Fitting a nanobody to ribosomal protein uS8

The surface this nanobody covers is a patch of strands and loops on small ribosomal subunit protein uS8, from Bacteria candidate phyla, where oily and aromatic side chains lie among charged ones. All structures and binding outcomes here are computed estimates, and none has been measured.

Target sequence: MMTNDIIGDMIARIRNSLRREVFYLELPSSNILEDIASILLKEGYLEKFETKGKHPKKILALHLKKDAIKGLERISKPSRRIYANLKNMPRVREGLGTAILSTSKGVLSDRMAKKEGVGGEVLFYLW

Starting binder: QVQLQESGGGLVQAGGSLRLSCAASGRTDGILRVGWFRQAPGKEREFVAAIVWSDGSTNYADSVKGRFTISRDNAKNTVYLQMNSLKPEDTAVYYCAADVIDENNQLKLYWGQGTQVTVSS

Predicted starting complex, target first:
């Protein structure tokens, strides 16, 4: 049974894997999680990702880069949605990290959202 | 609205130390992270160090690891940057910045006005 917060679940699993120094994990796939994985790869946080099987039992496999992700923090939660507009978009910088957003143009990093001229719901930070 | 005020900058000889402070005031209950950035003349602003408000975890630029320490006063909305073993290359205006969720569930980035650090050889 899937949780109410599949993004939060993914974040917790990544955090646990990094703490154990295990750089591979699998979780149930969904469109939003695949979109997030694509952005993490593009921003240099993953070695690769792949999907296994077919809906409704599709699996998302993440290959983490050693030392690329230092931490993750869930920002928007089902009980409280958090937004950023273009003027207040965090810049991509070491230490302040990367924000992952759900936007009208899809799932984007803060860097990509600024380039595309959109704001959106801030899903989580990673650094 | 959050206001950030840096202090503690100045002139120091190479090898010396300085401690910068960033005091946050106003609507501080939504602070997520506080960080330090620096900008030397003619260069882009660069990251120095950051601290996550919720768990106190820290991150540093490679150029300052082992020399600088970011910390937070548990009783105050104040963040410190202890800078040891200073080099002329550390000369810059140092800015404090904070990511804050406001009362309208909007994420905003606030900057201080900066404090000058000059390291003489």
């Amino acid at each position: 049974m899937m949780t109410n917060d599949i993004i939060g679940d993914m974040i917790a699993r990544i955090r646990n894997s990094l703490r154990r120094e295990v750089f591979y994990l699998e979780l149930p796939s969904s469109n939003i999680l695949e979109d997030i994985a694509s952005i993490l790869l593009k921003e240099g946080y993953l070695e690769k990702f792949e999907t296994k099987g077919k809906h409704p039992k599709k699996i998302l496999a993440l290959h983490l880069k050693k030392d690329a992700i230092k931490g993750l923090e869930r920002i928007s939660k089902p009980s409280r949605r958090i937004y950023a507009n273009l003027k207040n978009m965090p810049r991509v910088r070491e230490g302040l990290g990367t924000a992952i957003l759900s936007t009208s143009k899809g799932v984007l990093s803060d860097r990509m959202a600024k380039k595309e001229g959109v704001g959106g719901e801030v899903l989580f930070y990673l650094w | 609205q959050v206001q950030l005020q840096e202090s503690g900058g100045g002139l120091v000889q190479a090898g010396g130390s300085l401690r910068l402070s960033c005091a946050a005031s106003g609507r501080t209950d939504g602070i997520l992270r506080v960080g330090w950035f620096r900008q030397a003349p003619g260069k882009e602003r660069e990251f120095v160090a950051a601290i996550v408000w919720s768990d106190g975890s820290t991150n540093y630029a490679d150029s300052v690891k082992g020399r600088f320490t970011i910390s937070r006063d548990n009783a105050k909305n104040t963040v410190y940057l202890q800078m040891n073993s200073l080099k002329p290359e550390d000369t810059a205006v140092y800015y404090c910045a904070a990511d804050v969720i406001d009362e309208n569930n909007q994420l905003k980035l606030y900057w201080g006005q900066g404090t000058q650090v000059t390291v003489s050889s």

Numbering runs sequentially along each chain rather than following an antibody scheme. Swaps are always in the binder, and each trial is built on and compared with the current lead, initially the starting design.

Is L107Q+L109I expected to make the binder stickier? In CDR3, L107 pairs its backbone with target Y83 and rests against target P90, V122 and Y125, while L109 grazes target N88.

Prediction: No, far less sticky. The variant has no reliable docked position. Polar glutamine probably suits that hydrophobic patch poorly, though L109I may share the blame.

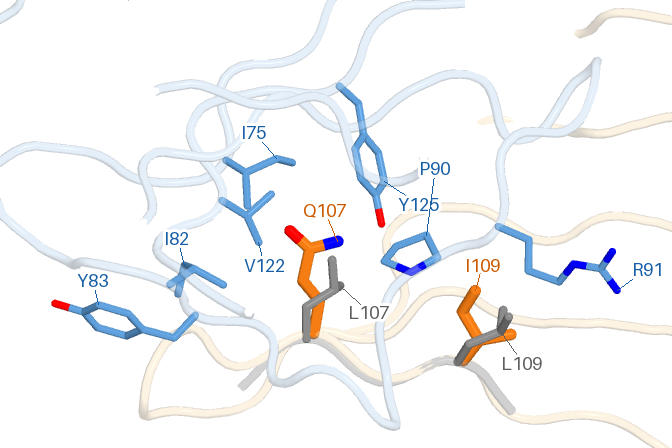
L107Q+L109I overlaid on the earlier pose near target Y83, P90, V122 and Y125, with old side chains gray, new ones orange and target residues blue. Throughout, dashed lines are the polar contacts of just the one model drawn; the text goes by what most predictions agree on, which may be fewer bonds.

Is the I51V+W53G+S57Y variant predicted to be the better binder? Of these CDR2 residues, I51 and W53 make no lasting contact, and S57 brushes target W127.

Prediction: Yes, better, and it becomes the current lead. Y57 lies against target K70 and W127, G53 just reaches target E73 and W127, and V51 stays out of contact. A ring offers tryptophan and the lysine stem more surface than serine does, a plausible source of the gain, though no swap is tested alone.

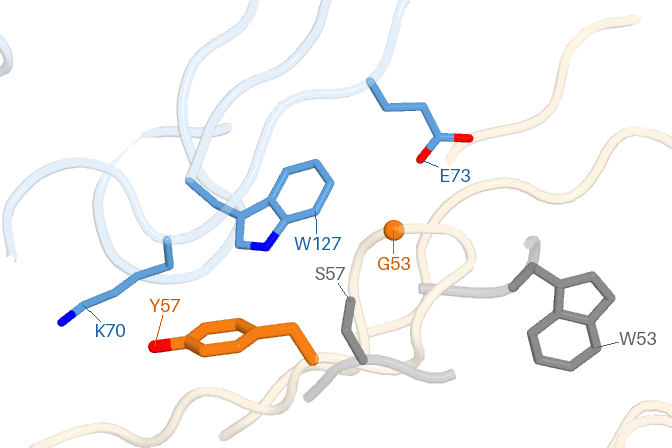
S57Y and W53G with target K70, E73 and W127.

What does R33E+D99H do to predicted affinity? R33 in CDR1 touches target V92, L96 and Y125, hydrogen bonding to Y125 and the L96 backbone. D99 in CDR3 touches target P90 and also bonds to Y125.

Prediction: Raises it, and both swaps join the lead. E33 and H99 each contact target L96 and Y125 and hydrogen bond to the tyrosine, and E33 also bonds to the backbone of target G97. Together they seem to fit this junction of loop and strand better, with glutamate able to accept a backbone hydrogen bond and histidine adding a flat face.

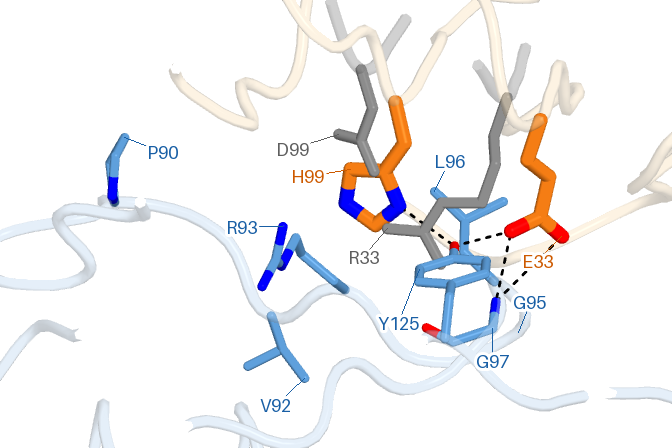
R33E+D99H with target P90, L96, G97 and Y125.

Would the modelled binder bind better or worse after Y57D+I101V? Y57 covers target K70 and W127, and I101 in CDR3 touches target I75 and I82.

Prediction: Much worse. Of those target partners, D57 keeps only W127 and V101 only I82. The binder shifts, and E33 gives up target L96 and G97 for a salt bridge with target R93. Both smaller side chains probably leave too little surface to hold the original fit.

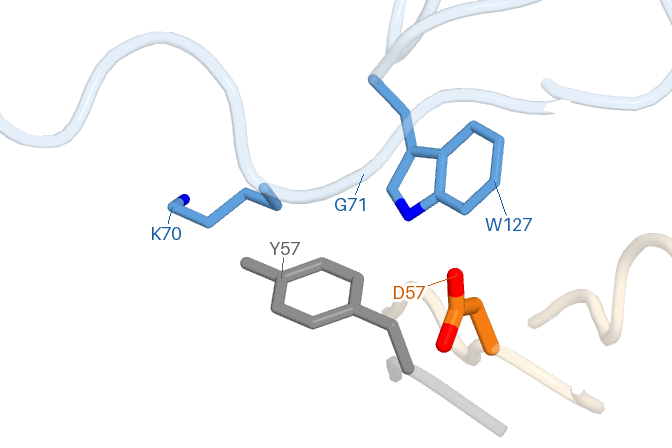
Y57D with target K70 and W127.

Should we expect A50S+G53R to make the binder stickier? In CDR2, A50 skims target G95 and L96, and G53 skims target E73 and W127.

Prediction: No, much less sticky. No convincing complex emerges. Arginine might crowd the site or serine disfavor the neighboring leucine, but there are no contacts to settle it.

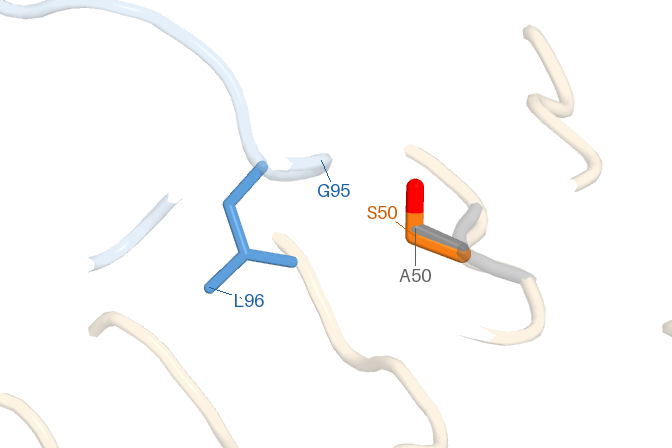
A50S overlaid on the earlier pose beside target G95 and L96.

Is V52I+H99Q+D102N predicted to give the better binder? V52 touches target Y125 and W127, H99 meets target L96 and bonds to target Y125, and D102 is only just within reach of target R80.

Prediction: No, worse. I52 touches target L96 and W127, and the N102 backbone bonds to target R80, but Q99 is left with just target P90. Losing histidine's hold on the tyrosine likely outweighs the additions.

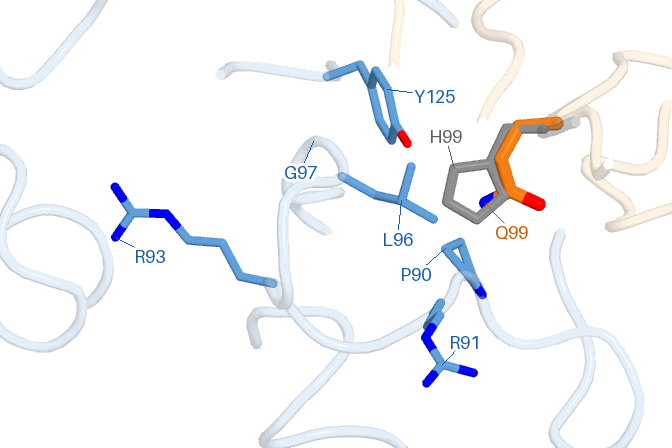
H99Q with target P90, L96 and Y125.

How does L32G+L109V change the computed affinity? L32 in CDR1 leans on target I75 and Y125, while L109 lightly touches target M89 and L96.

Prediction: Lowers it sharply. Neither new residue holds a contact. The binder moves, and E33 loses target L96, G97 and Y125. Glycine removes a hydrophobic support and may loosen CDR1, which could outweigh the new salt bridges to target R93 and E94.

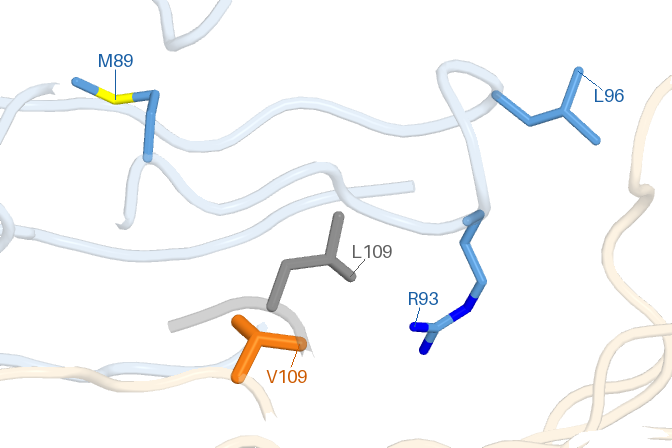
L109V with target M89, R93 and L96.

Would predicted binding be better or worse after A50F+Y57F? A50 sits at the edge of target G95 and L96, and Y57 rests on target K70 and W127.

Prediction: Far worse. In a shifted pose, F50 meets target R93, E94 and L96, F57 moves to target R93, and E33 loses its hydrogen bonds to target G97 and Y125. The bulk at 50 may push the binder aside, though the missing hydroxyl at 57 could also matter.

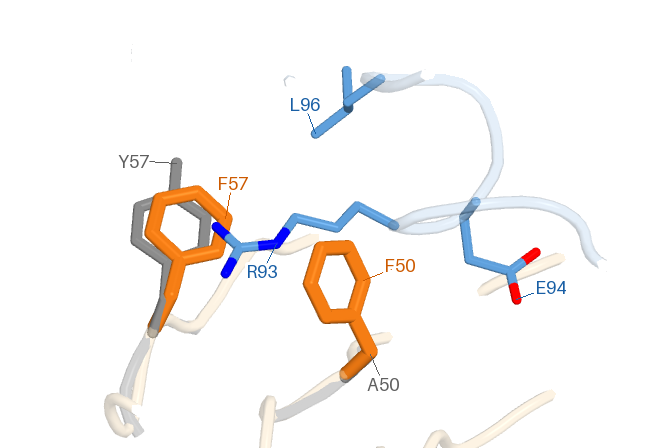
A50F+Y57F with target R93, E94 and L96, the old binder overlaid on the new pose.

Does G53S+L109M make the modelled binder stickier? G53 has only glancing contact with target E73 and W127, as does L109 with target M89 and L96.

Prediction: No, far less sticky. S53 finds no steady partner and M109 grazes target N88. The binder slides, again pulling E33 from target L96, G97 and Y125. The original contacts are too faint to explain so large an effect.

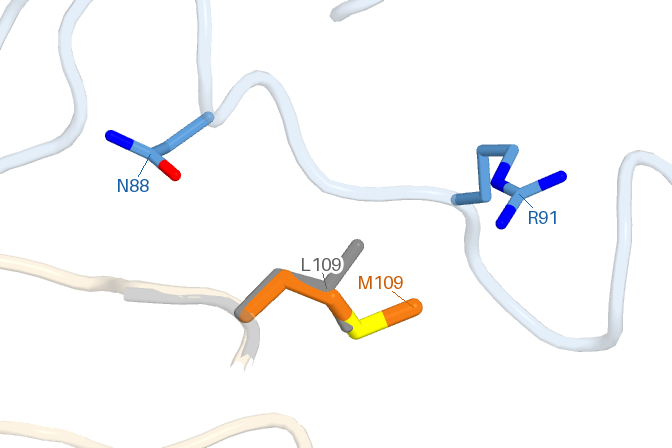
L109M with target N88 and R91, the old binder overlaid on the new pose.

Is N105G+L107H expected to be the better binder? N105 hydrogen bonds to target R80 and lies against it and target I82. L107 touches target V122, and both binder residues pair backbones with target Y83.

Prediction: No, far worse. The placement becomes uncertain. Glycine cannot supply asparagine's side-chain contacts and may slacken the paired segment, while histidine is more polar than leucine.

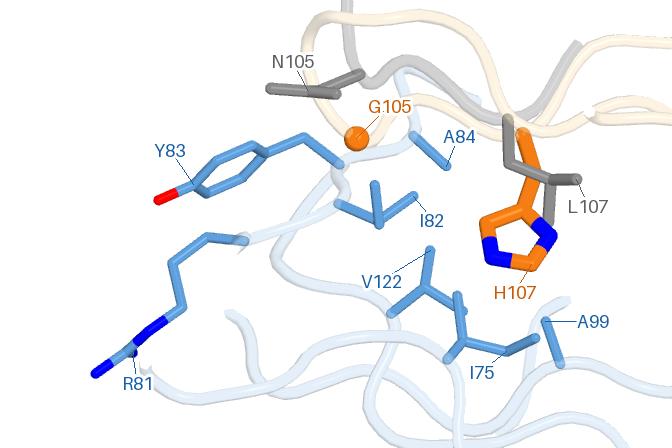
N105G+L107H overlaid on the earlier pose near target I82, Y83 and V122.

What is N105G+L107F predicted to do to affinity? Again these are the residues paired with target Y83, with N105 beside target R80 and I82, and L107 beside target V122.

Prediction: Lowers it greatly. There is still no dependable pose. A hydrophobic ring does not rescue the variant, so either N105G is costly by itself or position 107 needs leucine's shape as well as its oiliness.

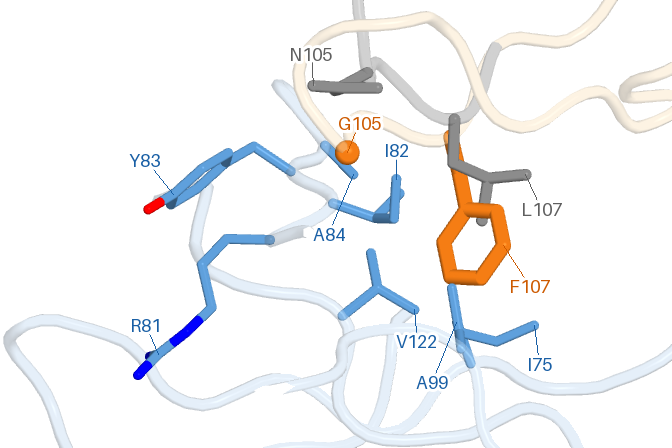
N105G+L107F overlaid on the earlier pose near target I82, Y83 and V122.

Would the binder be expected to bind better or worse after N105D+L107P+L109I? N105 and L107 hold the backbone of target Y83, N105 also bonds to target R80, and L109 brushes target M89 and L96.

Prediction: Much worse. No well-defined complex forms. Aspartate could in principle attract the arginine, but proline has no backbone NH and likely disrupts the strand pairing.

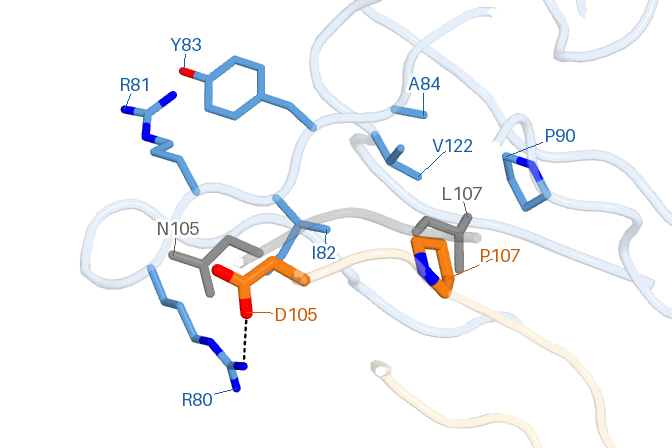
L107P and N105D with target R80, I82, Y83 and V122.

Is E33M+K108Y predicted to make the binder stickier? E33 touches target L96 and bonds to target Y125 and the G97 backbone, while K108 has no regular partner.

Prediction: No, much less sticky. Y108 reaches target N88, but M33 merely touches target Y125, and binder L32 and V52 lose that tyrosine. Methionine cannot reproduce glutamate's hydrogen bonds, the likeliest cause.

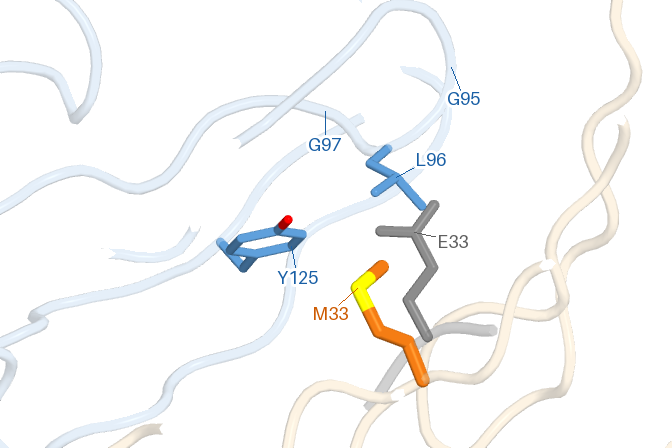
E33M with target L96, G97 and Y125.

Is the A50K+L109F variant computed to be the better binder? A50 lies just within reach of target G95 and L96, and L109 of target M89 and L96.

Prediction: No, far worse. K50 forms a salt bridge with target E94, and F109 touches target N88 and bonds to it through its own backbone. Yet the pose changes, and E33 leaves target L96 and G97. The larger side chains seem to win peripheral contacts at the expense of central ones.

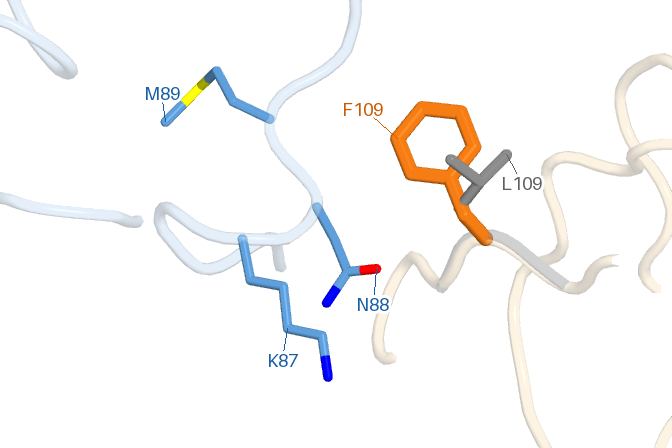
L109F with target N88 and M89, the old binder overlaid on the new pose.

What effect does G53A+N59K have on modelled affinity? In CDR2, G53 grazes target E73 and W127, and N59 grazes target G95.

Prediction: Raises it, and this becomes the current lead. K59 lies along target G95 and hydrogen bonds to its backbone, while binder D55 now touches and bonds to target W127. Lysine's reach probably helps. A53 has no steady contact, so any contribution from it may come through loop shape.

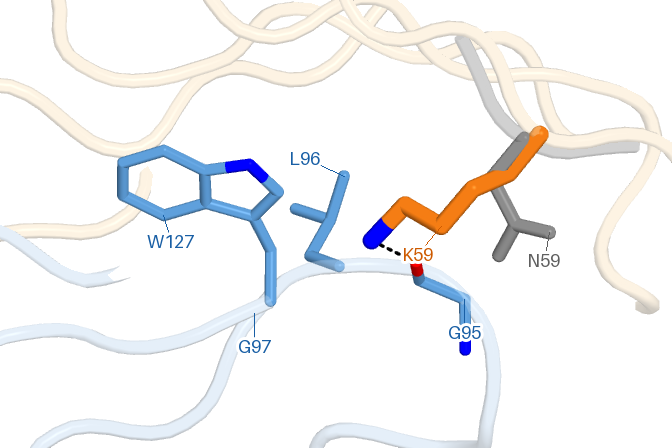
N59K with target G95, L96 and W127.

Would computed binding be better or worse after V52M+Q106F+L107K? V52 touches target W127, Q106 skims target I82 and Y83, and L107 pairs with target Y83 and contacts target V122.

Prediction: Far worse. None of the new residues keeps a steady contact, the binder shifts, and L32 and H99 stop resting on target Y125. A charge in leucine's hydrophobic seat is a likely culprit, though the other swaps may contribute.

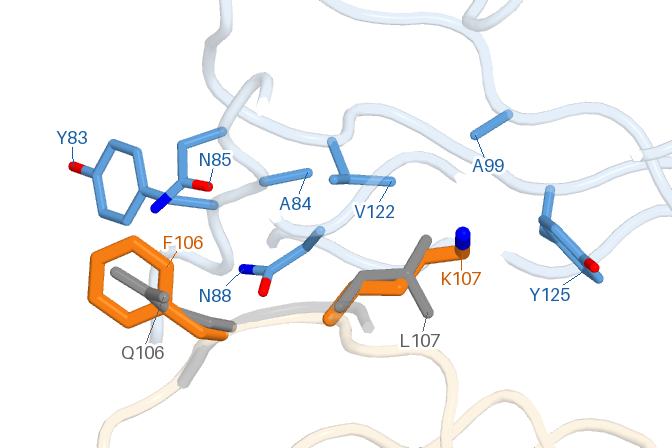
L107K and Q106F with target Y83, V122 and Y125.

Is E33R+L109R expected to make the binder stickier? E33 touches target L96 and bonds to target G97 and Y125, while L109 brushes target P90 and L96.

Prediction: No, far less sticky. R33 still touches target L96 and Y125, but bonds to the L96 backbone in place of glutamate's partners. R109 forms a salt bridge with target E94, while K59 loses its bond to target G95 and H99 no longer rests on target Y125. The salt bridge apparently cannot repay those losses.

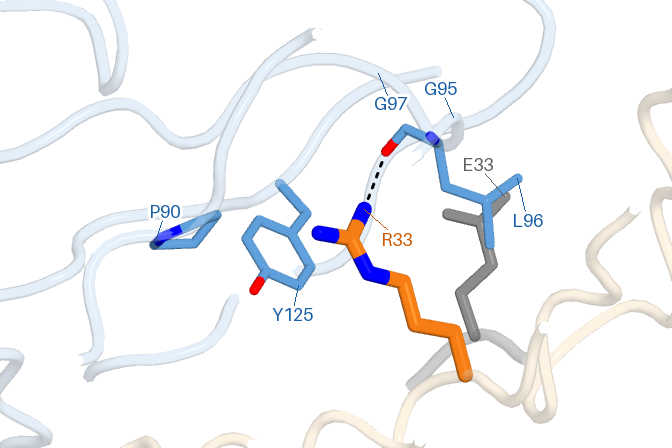
E33R with target L96, G97 and Y125.

The best design overall carries R33E+I51V+W53A+S57Y+N59K+D99H. Its modelled interface is confident, and it is predicted to bind far better than the start.

Final binder: QVQLQESGGGLVQAGGSLRLSCAASGRTDGILEVGWFRQAPGKEREFVAAVVASDGYTKYADSVKGRFTISRDNAKNTVYLQMNSLKPEDTAVYYCAAHVIDENNQLKLYWGQGTQVTVSS

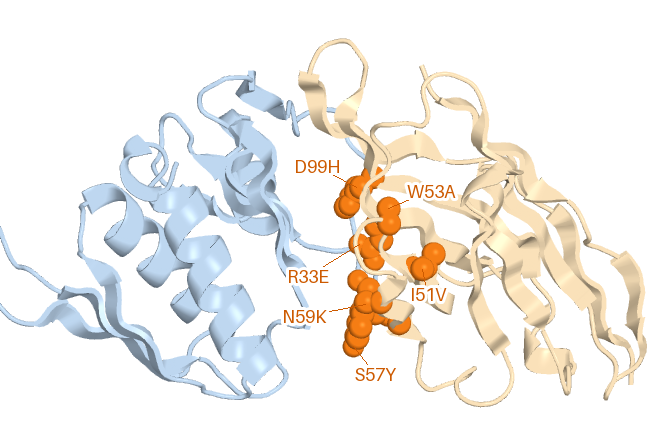
The whole final complex, target pale blue and binder pale orange, with side chains that differ from the start as orange spheres.

What does this target want from a binder? Swaps always came in groups, so preferences at single positions are inferences. Around target L96, G97 and Y125, the predictions favor side chains that combine close packing with hydrogen bonding, E33 and H99, supported by hydrophobic L32. Along the strand at target R80 to Y83, they favor hydrophobic I101, polar N105 and leucine at 107, with the backbone pairing intact. In CDR2 they favor V52, D55 and aromatic Y57 around target W127, and a long hydrogen-bond donor, K59, at target G95. Framework F37 and F47 cover the target loop from E94 to L96.

The predictions also favor keeping alanine at 50, glycine or alanine at 53, and leucine at 109, despite their sparse contacts. They argue against shrinking the hydrophobic supports, replacing L107, or gaining salt bridges to target R93 and E94 at the cost of the fit around target Y125.